On this tetratricopeptide repeat protein, the surface covered by the binder is mostly helical. Aromatic rings and methionines lie across it, alongside acidic side chains and short stretches of loop. The binder is a helical miniprotein of 91 residues that meets this surface mainly through its second and third helices.

The target sequence: MLSQILTQNPNDAFARYGLAMEYVSQKRIDEGLAEFDRLIELVPDYVPAYQMSAQTLVAAGRTEDAVARLHLGIATANRTGNQHALAEMEALREDLTA

The starting binder: SIDLERAVKRFISALLKASSMTRDEKFRLAMQLHSRLAPVGMSPEVEDLLARGMFLLFFPGDDSIFDEGDVGDESQEEIEELMEEAVAAAQ

Computed backbone of the complex, before any changes:
Amino acid sequence: MLSQILTQNPNDAFARYGLAMEYVSQKRIDEGLAEFDRLIELVPDYVPAYQMSAQTLVAAGRTEDAVARLHLGIATANRTGNQHALAEMEALREDLTA
Amino acid sequence: SIDLERAVKRFISALLKASSMTRDEKFRLAMQLHSRLAPVGMSPEVEDLLARGMFLLFFPGDDSIFDEGDVGDESQEEIEELMEEAVAAAQ
Repeated sequence: MLSQILTQNPNDAFARYGLAMEYVSQKRIDEGLAEFDRLIELVPDYVPAYQMSAQTLVAAGRTEDAVARLHLGIATANRTGNQHALAEMEALREDLTA
Repeated sequence: SIDLERAVKRFISALLKASSMTRDEKFRLAMQLHSRLAPVGMSPEVEDLLARGMFLLFFPGDDSIFDEGDVGDESQEEIEELMEEAVAAAQ
């Protein structure tokens, strides 16, 4: 399944997003986070990558890293006009820093 | 469009509720829908719906955004019909 995703869509943002999620679901957290980082490098405006990697960092107990990711994601959502994701990331950041 | 957003929401709602499919099978159907919609162009709203549906497949939680329509525990065949409806709505 993982190799099929990469073979079909090596640079597709949604496909790489799915690969990262598959790693996370298998408890391969560092591999999942590395794929999110690569996705952000390849598609800097892909807001879901910031949001999902932040959630993954929270789940892994890496709160400070999650807040740093949310900062970047919030800036990206603002720049791209994604108001729904912006509100969700701001709410999460507020919860983590309260 | 509203019709496309609704069709995608119905597809994802059915996918999240399906008891006859593994998560990996659901993941593949979600990727299939994306690959079919990408060539005709997707609004940021439709892209967001797919990404959120994908998240919920892996991290169950609040799925209330997908509570549109009378969609229950559908078979894979019925979910594939919902995919065809979404593709038709995009054209």

All structures here were computed rather than measured, as was every verdict on whether a swap strengthened, weakened or maintained binding. Each round tested one swap on the current lead, which at first was the starting binder.

Round one tried Pro44→Asn in the binder's third helix, and binding was predicted to stay about the same. The proline had no lasting contact with the target, whereas the asparagine hydrogen-bonded to the backbone of target Thr80 and rested against target Asn82. These additions brought no clear advantage in this design, and the swap was not kept.

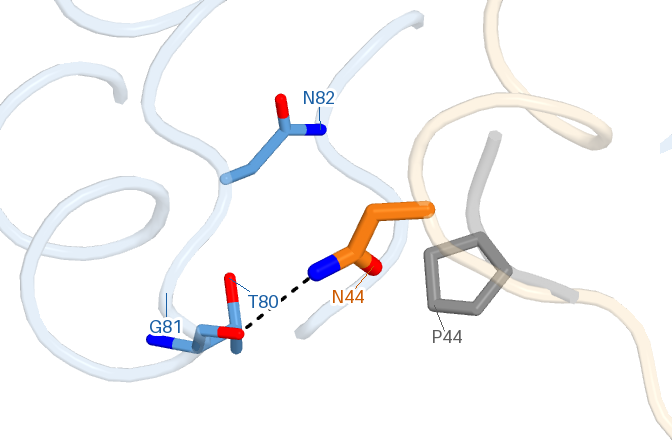
Pro44→Asn, with the old side chain in gray, the new one in orange, and target Thr80, Gly81 and Asn82 in blue. Throughout, dashed lines are the polar contacts of just the one model drawn; only those that persist from model to model count as bonds in the text.

Arg52→Lys, also in the third helix, was expected to leave affinity essentially unchanged. The arginine lay against target His84, hydrogen-bonded to it and formed a salt bridge with target Glu88. Lysine retained the positive charge and the salt bridge but let go of the histidine, suggesting that this contact was dispensable. The current lead kept its arginine.

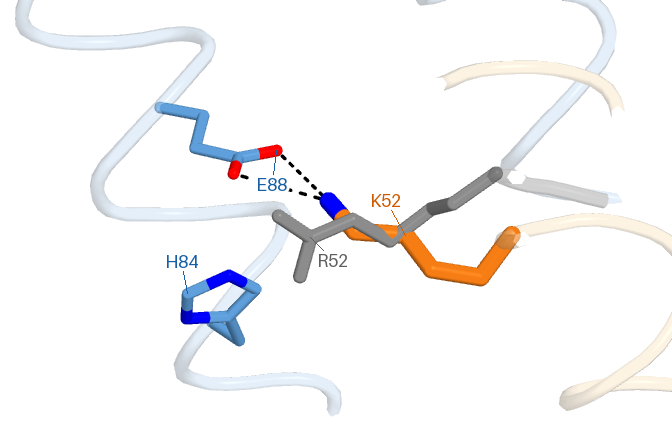
Arg52→Lys beside target His84 and Glu88.

At the same position, Arg52→Thr was predicted to make little difference to binding. Threonine is short and uncharged, and it made no persistent contact with the target. Even the salt bridge could apparently be spared, perhaps because charged groups give up favorable interactions with water when they pair. The starting binder remained the current lead.

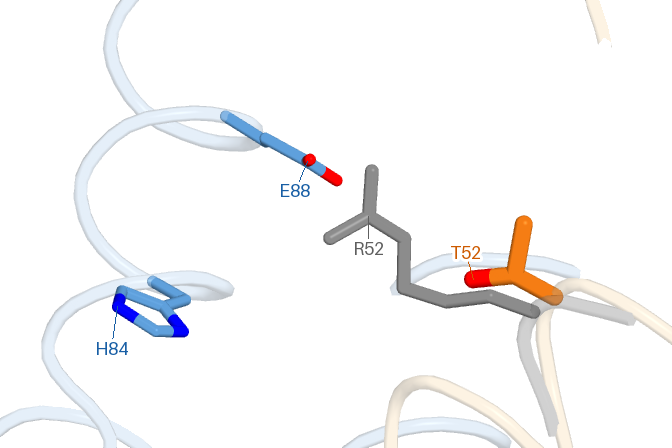
Arg52→Thr, shown with His84 and Glu88 of the target.

Round four brought Arg52→Asn, with expected affinity again about level. The asparagine only grazed target His84, while elsewhere binder Met54 picked up a contact with target Met21. Like threonine, this small polar residue seemed an adequate substitute without being a better one, and it was not adopted.

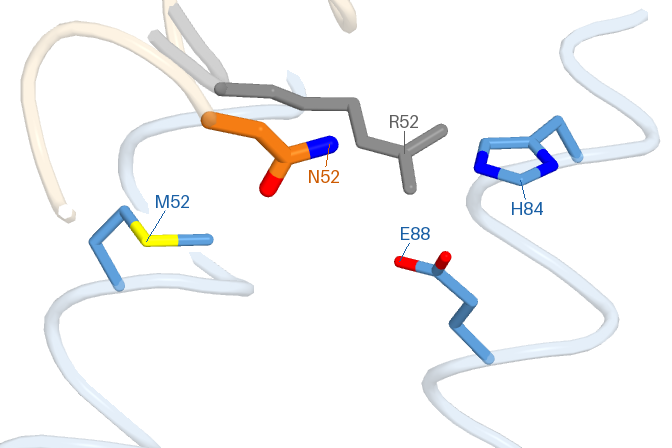
Arg52→Asn near target Met52, His84 and Glu88.

In the binder's second helix, Asp24→Arg was predicted to preserve binding. The aspartate sat close to target Glu22, placing negative charges side by side. Arginine removed that pairing but only brushed the glutamate, forming no salt bridge. The repulsion may have been mild to begin with, and the aspartate stayed.

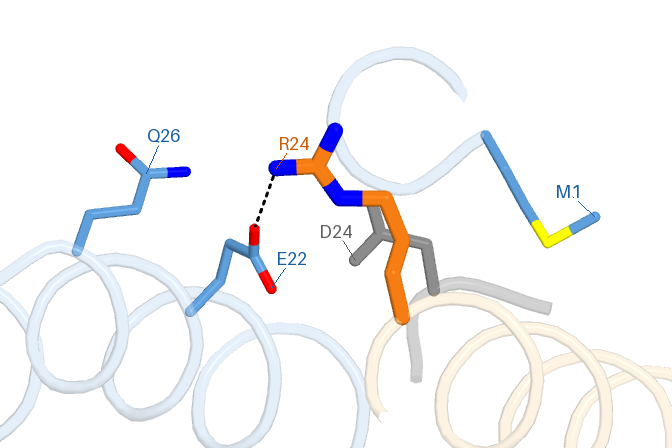
Asp24→Arg with target Met1, Glu22 and Gln26.

Round six tested Phe55→Val in the third helix, a swap expected to enhance affinity. The phenylalanine had leaned on target Met21, Met52 and Gln55. Valine held on to both methionines and touched target Tyr17 instead of the glutamine. Nearby, binder Met54 gained contact with target Met21, although the backbone of binder Ala51 lost its hydrogen bond to target Tyr17. A compact hydrophobic side chain may let the helix settle more comfortably on this patch than a large ring does. This variant became the current lead.

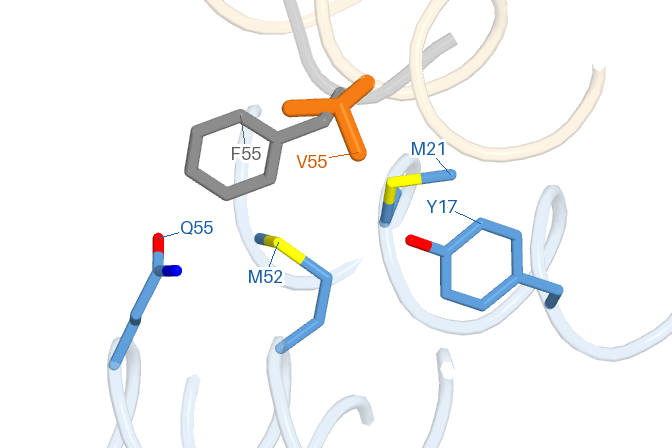
Phe55→Val among target Tyr17, Met21, Met52 and Gln55.

With Val55 in the binder, Arg52→Leu was predicted to diminish binding. Leucine still lay against target His84 but could form neither the hydrogen bond to it nor the salt bridge to target Glu88. Those losses alone are an unconvincing explanation, since threonine and asparagine had shed the same bonds without penalty. Other contacts shifted too, with binder Ala30 leaving target Phe14 and binder Met54 leaving target Gly18. The cost might reflect that rearrangement or the new valine background. The swap was dropped.

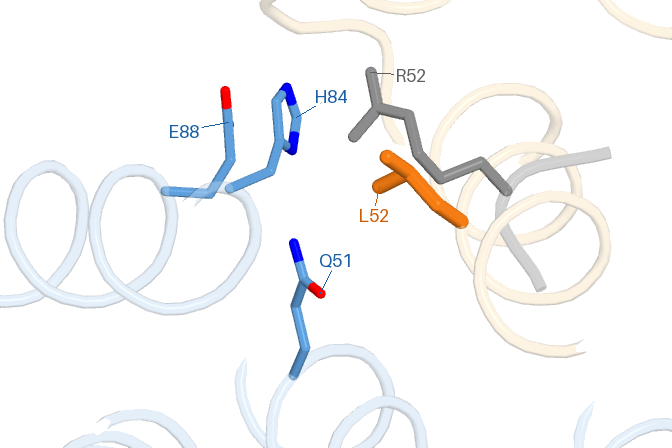
Arg52→Leu alongside target Gln51, His84 and Glu88.

Leu50→Phe, in the third helix, left predicted affinity much as it was. Both side chains packed against target Phe14, so the site seems to accept an aliphatic or an aromatic partner. With the larger ring, binder Met54 lost touch with target Met21 and binder Val55 with target Tyr17. Leucine was retained.

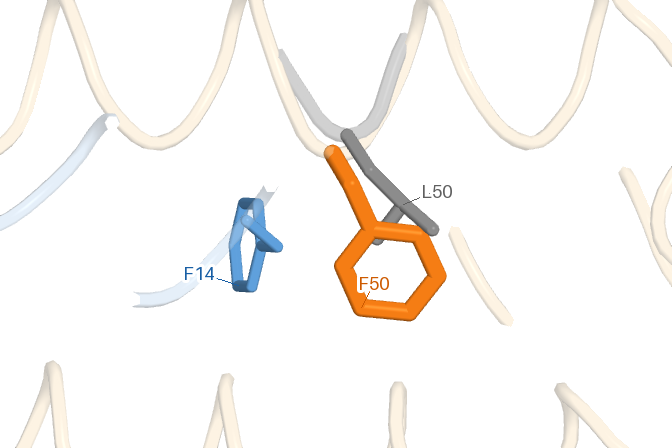
Leu50→Phe next to target Phe14.

Round nine made the swap Asp48→Val in the same helix, and it was expected to reduce affinity sharply. The aspartate had only skimmed target Asn82 and His84, yet the valine variant could not be placed on the target with any confidence. Valine may be a poor match for those polar neighbors, and its branched shape is not ideal in a helix, but the light original contacts do not explain so large an effect. The current lead stood.

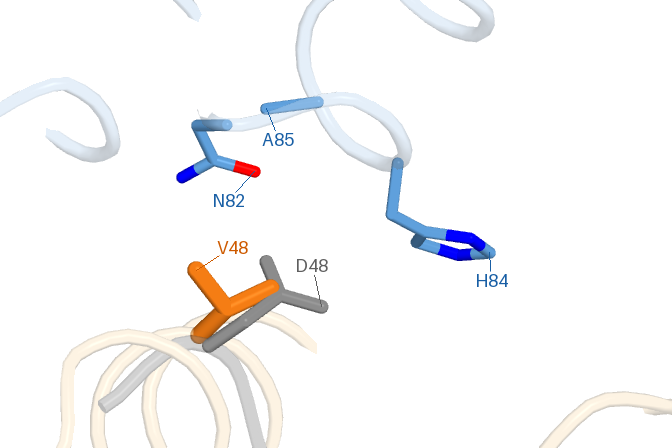
Asp48→Val with target Asn82, His84 and Ala85.

In the loop after the third helix, Phe59→Val was predicted to hold binding roughly steady. The ring had spread over target Met21, Val24, Ser25 and Met52, whereas valine just reached Met21 and Ser25 of that group. The contacts do not reveal why losing so much packing cost so little. With nothing gained, the phenylalanine stayed.

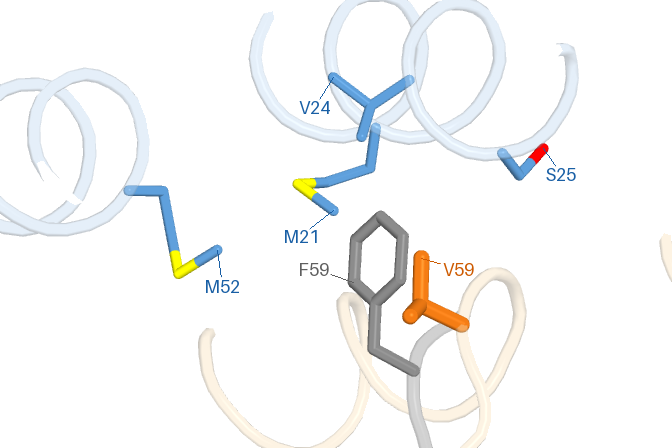
Phe59→Val near target Met21, Val24, Ser25 and Met52.

Back in the third helix, Ala51→Met was predicted to diminish binding greatly. Alanine's methyl group nestled against target Tyr17 and Pro48. Methionine touched the same residues, but binder Ala30 came away from target Phe14, and binder Met54 from target Gly18 and Met21. A plausible reading is that the longer side chain acted as a wedge where the proteins approach closely. It was not carried forward.

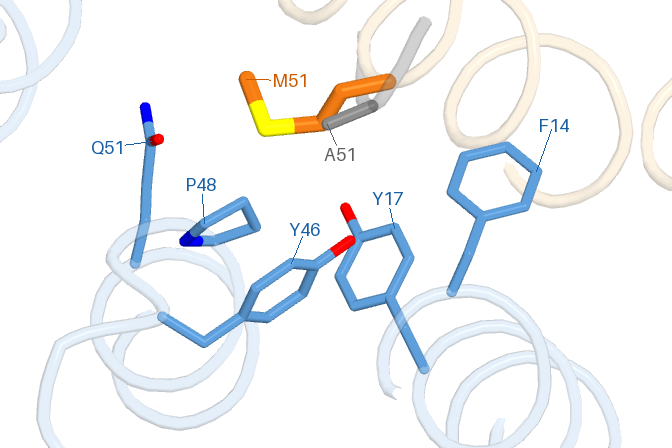
Ala51→Met amid target Phe14, Tyr17, Tyr46, Pro48 and Gln51.

Round twelve repeated Pro44→Asn, now on the binder carrying Val55, and here it was expected to enhance affinity. Proline made only glancing contact with target Thr80 and Gly81. Asparagine, whose amide can donate hydrogen bonds as proline cannot, bonded to the backbone of target Thr80 and sat against target Asn82. It had done the same in round one, so these contacts do not explain the different outcome, though the valine may have subtly changed how the helix sat. The design with Phe55→Val + Pro44→Asn became the current lead.

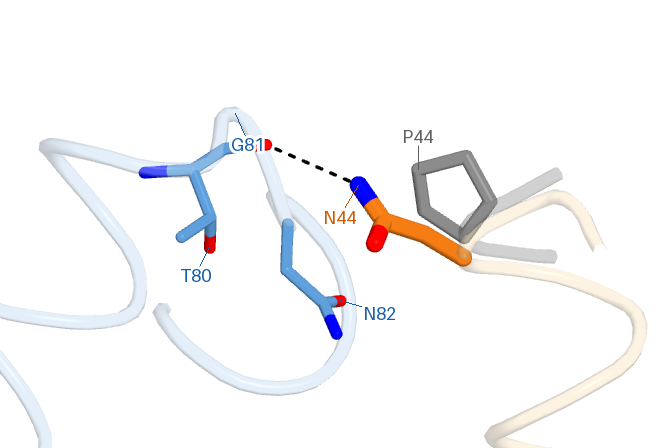
Pro44→Asn beside Thr80, Gly81 and Asn82 of the target.

Arg28→Lys, in the second helix, brought no appreciable change in predicted binding. Arginine had scarcely reached target Met1, while lysine settled against it. The charge was conserved and the closer contact apparently counted for little, so the swap was set aside.

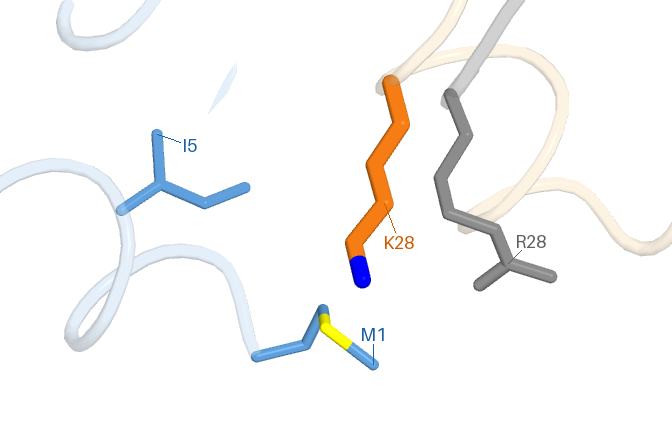
Arg28→Lys with target Met1 and Ile5.

A turn along that helix, Met31→His was predicted to boost binding substantially. Methionine had rested on target Ile5, Phe14 and Ala15. Histidine preserved that packing and added a hydrogen bond to target Asp12, in a neighboring loop. Its ring probably suits this boundary because it offers a flat face to the hydrophobic patch and an NH group to the carboxylate. The gain came even though binder Met54 lost contact with target Tyr17, Gly18 and Met21. His31 joined Asn44 and Val55 in the current lead.

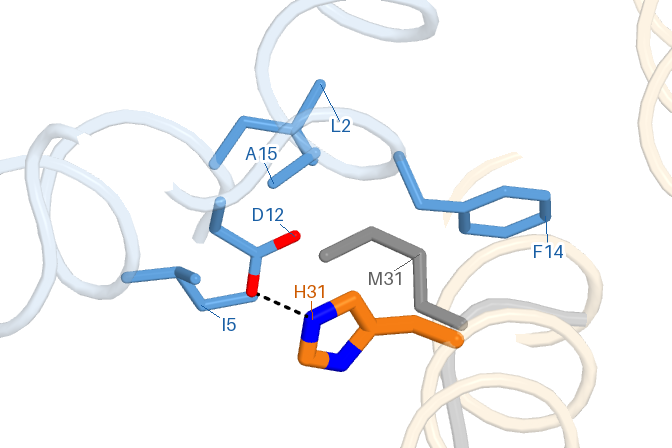
Met31→His among target Leu2, Ile5, Asp12, Phe14 and Ala15.

Round fifteen tried Asp3→Ala in the first helix, and affinity was expected to remain similar. Neither residue engaged the target in a sustained way. Some contacts lapsed elsewhere, including the salt bridge from binder Arg52 to target Glu88, another hint that this pair contributed little. The swap was not retained.

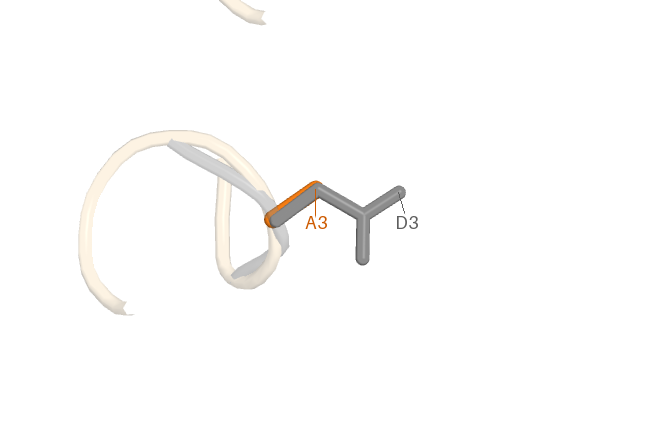
Asp3→Ala, with no target residue near enough to be drawn.

Arg28→Lys then returned, this time with His31 in the binder, and was predicted to leave binding about where it was. In this setting arginine and lysine both lay against target Met1. These long, positively charged side chains appeared interchangeable, and the current lead was unchanged.

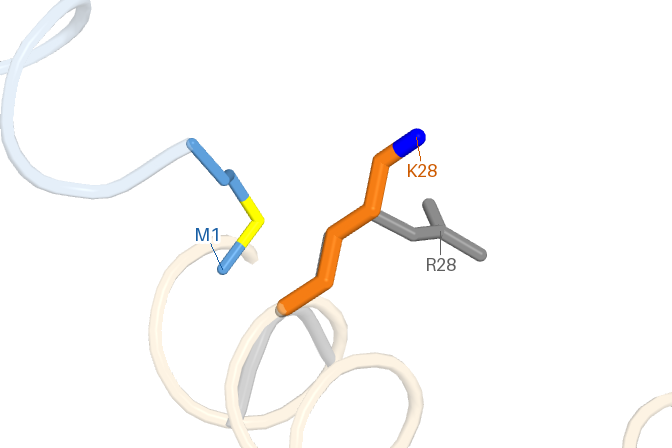
Arg28→Lys next to target Met1.

Asn44→Asp, in the third helix, was expected to reduce affinity. In the current lead, the asparagine hydrogen-bonded to the backbone of target Thr80 and Gly81. Aspartate, nearly identical in shape, still touched target Asn82 but lost those bonds. Its carboxylate has no hydrogen to offer a backbone carbonyl, which suggests that this loop needs a donor. Asparagine stayed.

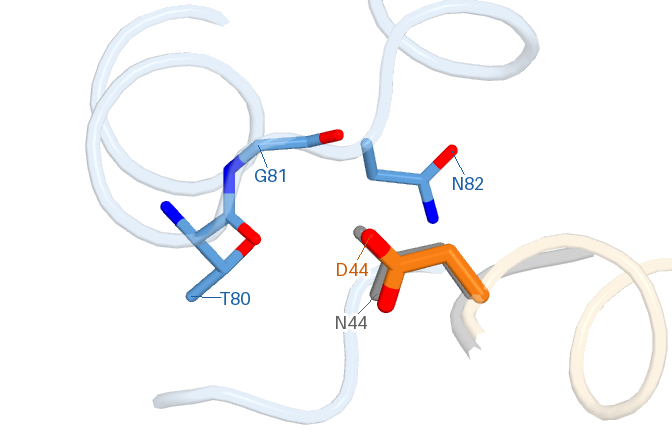
Asn44→Asp alongside target Thr80, Gly81 and Asn82.

Round eighteen tested Phe27→Ala in the second helix, and predicted binding was largely unaffected. The phenylalanine covered target Leu2, Phe14, Ala15 and Gly18, while alanine made only faint contact with the leucine. Binder Met54 regained target Tyr17 and Gly18, and binder His31 packed against target Asp12, which may have compensated for the missing ring. The swap was not adopted.

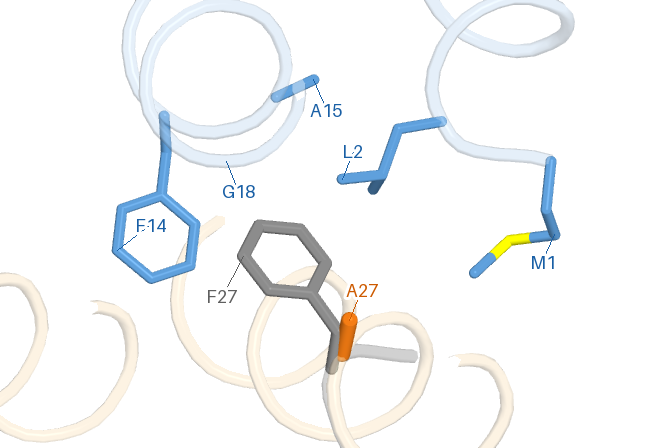
Phe27→Ala with target Met1, Leu2, Phe14, Ala15 and Gly18.

The best design overall carried Met31→His + Pro44→Asn + Phe55→Val. Its interface was modelled with confidence, and together the swaps were expected to enhance affinity greatly over the starting binder.

Its sequence: SIDLERAVKRFISALLKASSMTRDEKFRLAHQLHSRLAPVGMSNEVEDLLARGMVLLFFPGDDSIFDEGDVGDESQEEIEELMEEAVAAAQ

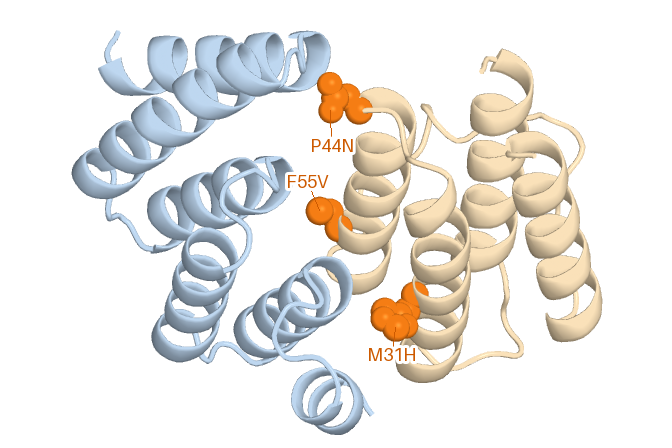
The final complex, with the target in pale blue, the binder in pale orange, and the side chains from Met31→His + Pro44→Asn + Phe55→Val as orange spheres.

For this target, the predictions favored close hydrophobic packing supported by well-placed hydrogen bonds. Against target Tyr17, Met21, Pro48 and Met52, that meant small binder side chains: alanine at position 51 and valine at 55. Binder position 31 did best with histidine, which could pack on target Phe14 while bonding to target Asp12. Facing the target's Thr80 to Asn82 segment, the preferred binder residues were a hydrogen-bond donor, asparagine, at 44 (once Val55 was present) and aspartate at 48, which bonded to target Asn82 in the final model.

Binder positions 27, 50 and 59 supplied further hydrophobic contact but each tolerated a change in size, and the charged or polar alternatives at 24, 28 and 52 made little difference. The predictions argued most strongly against a bulky methionine at binder position 51 and a valine at 48, and also disfavored aspartate at 44 and leucine at 52.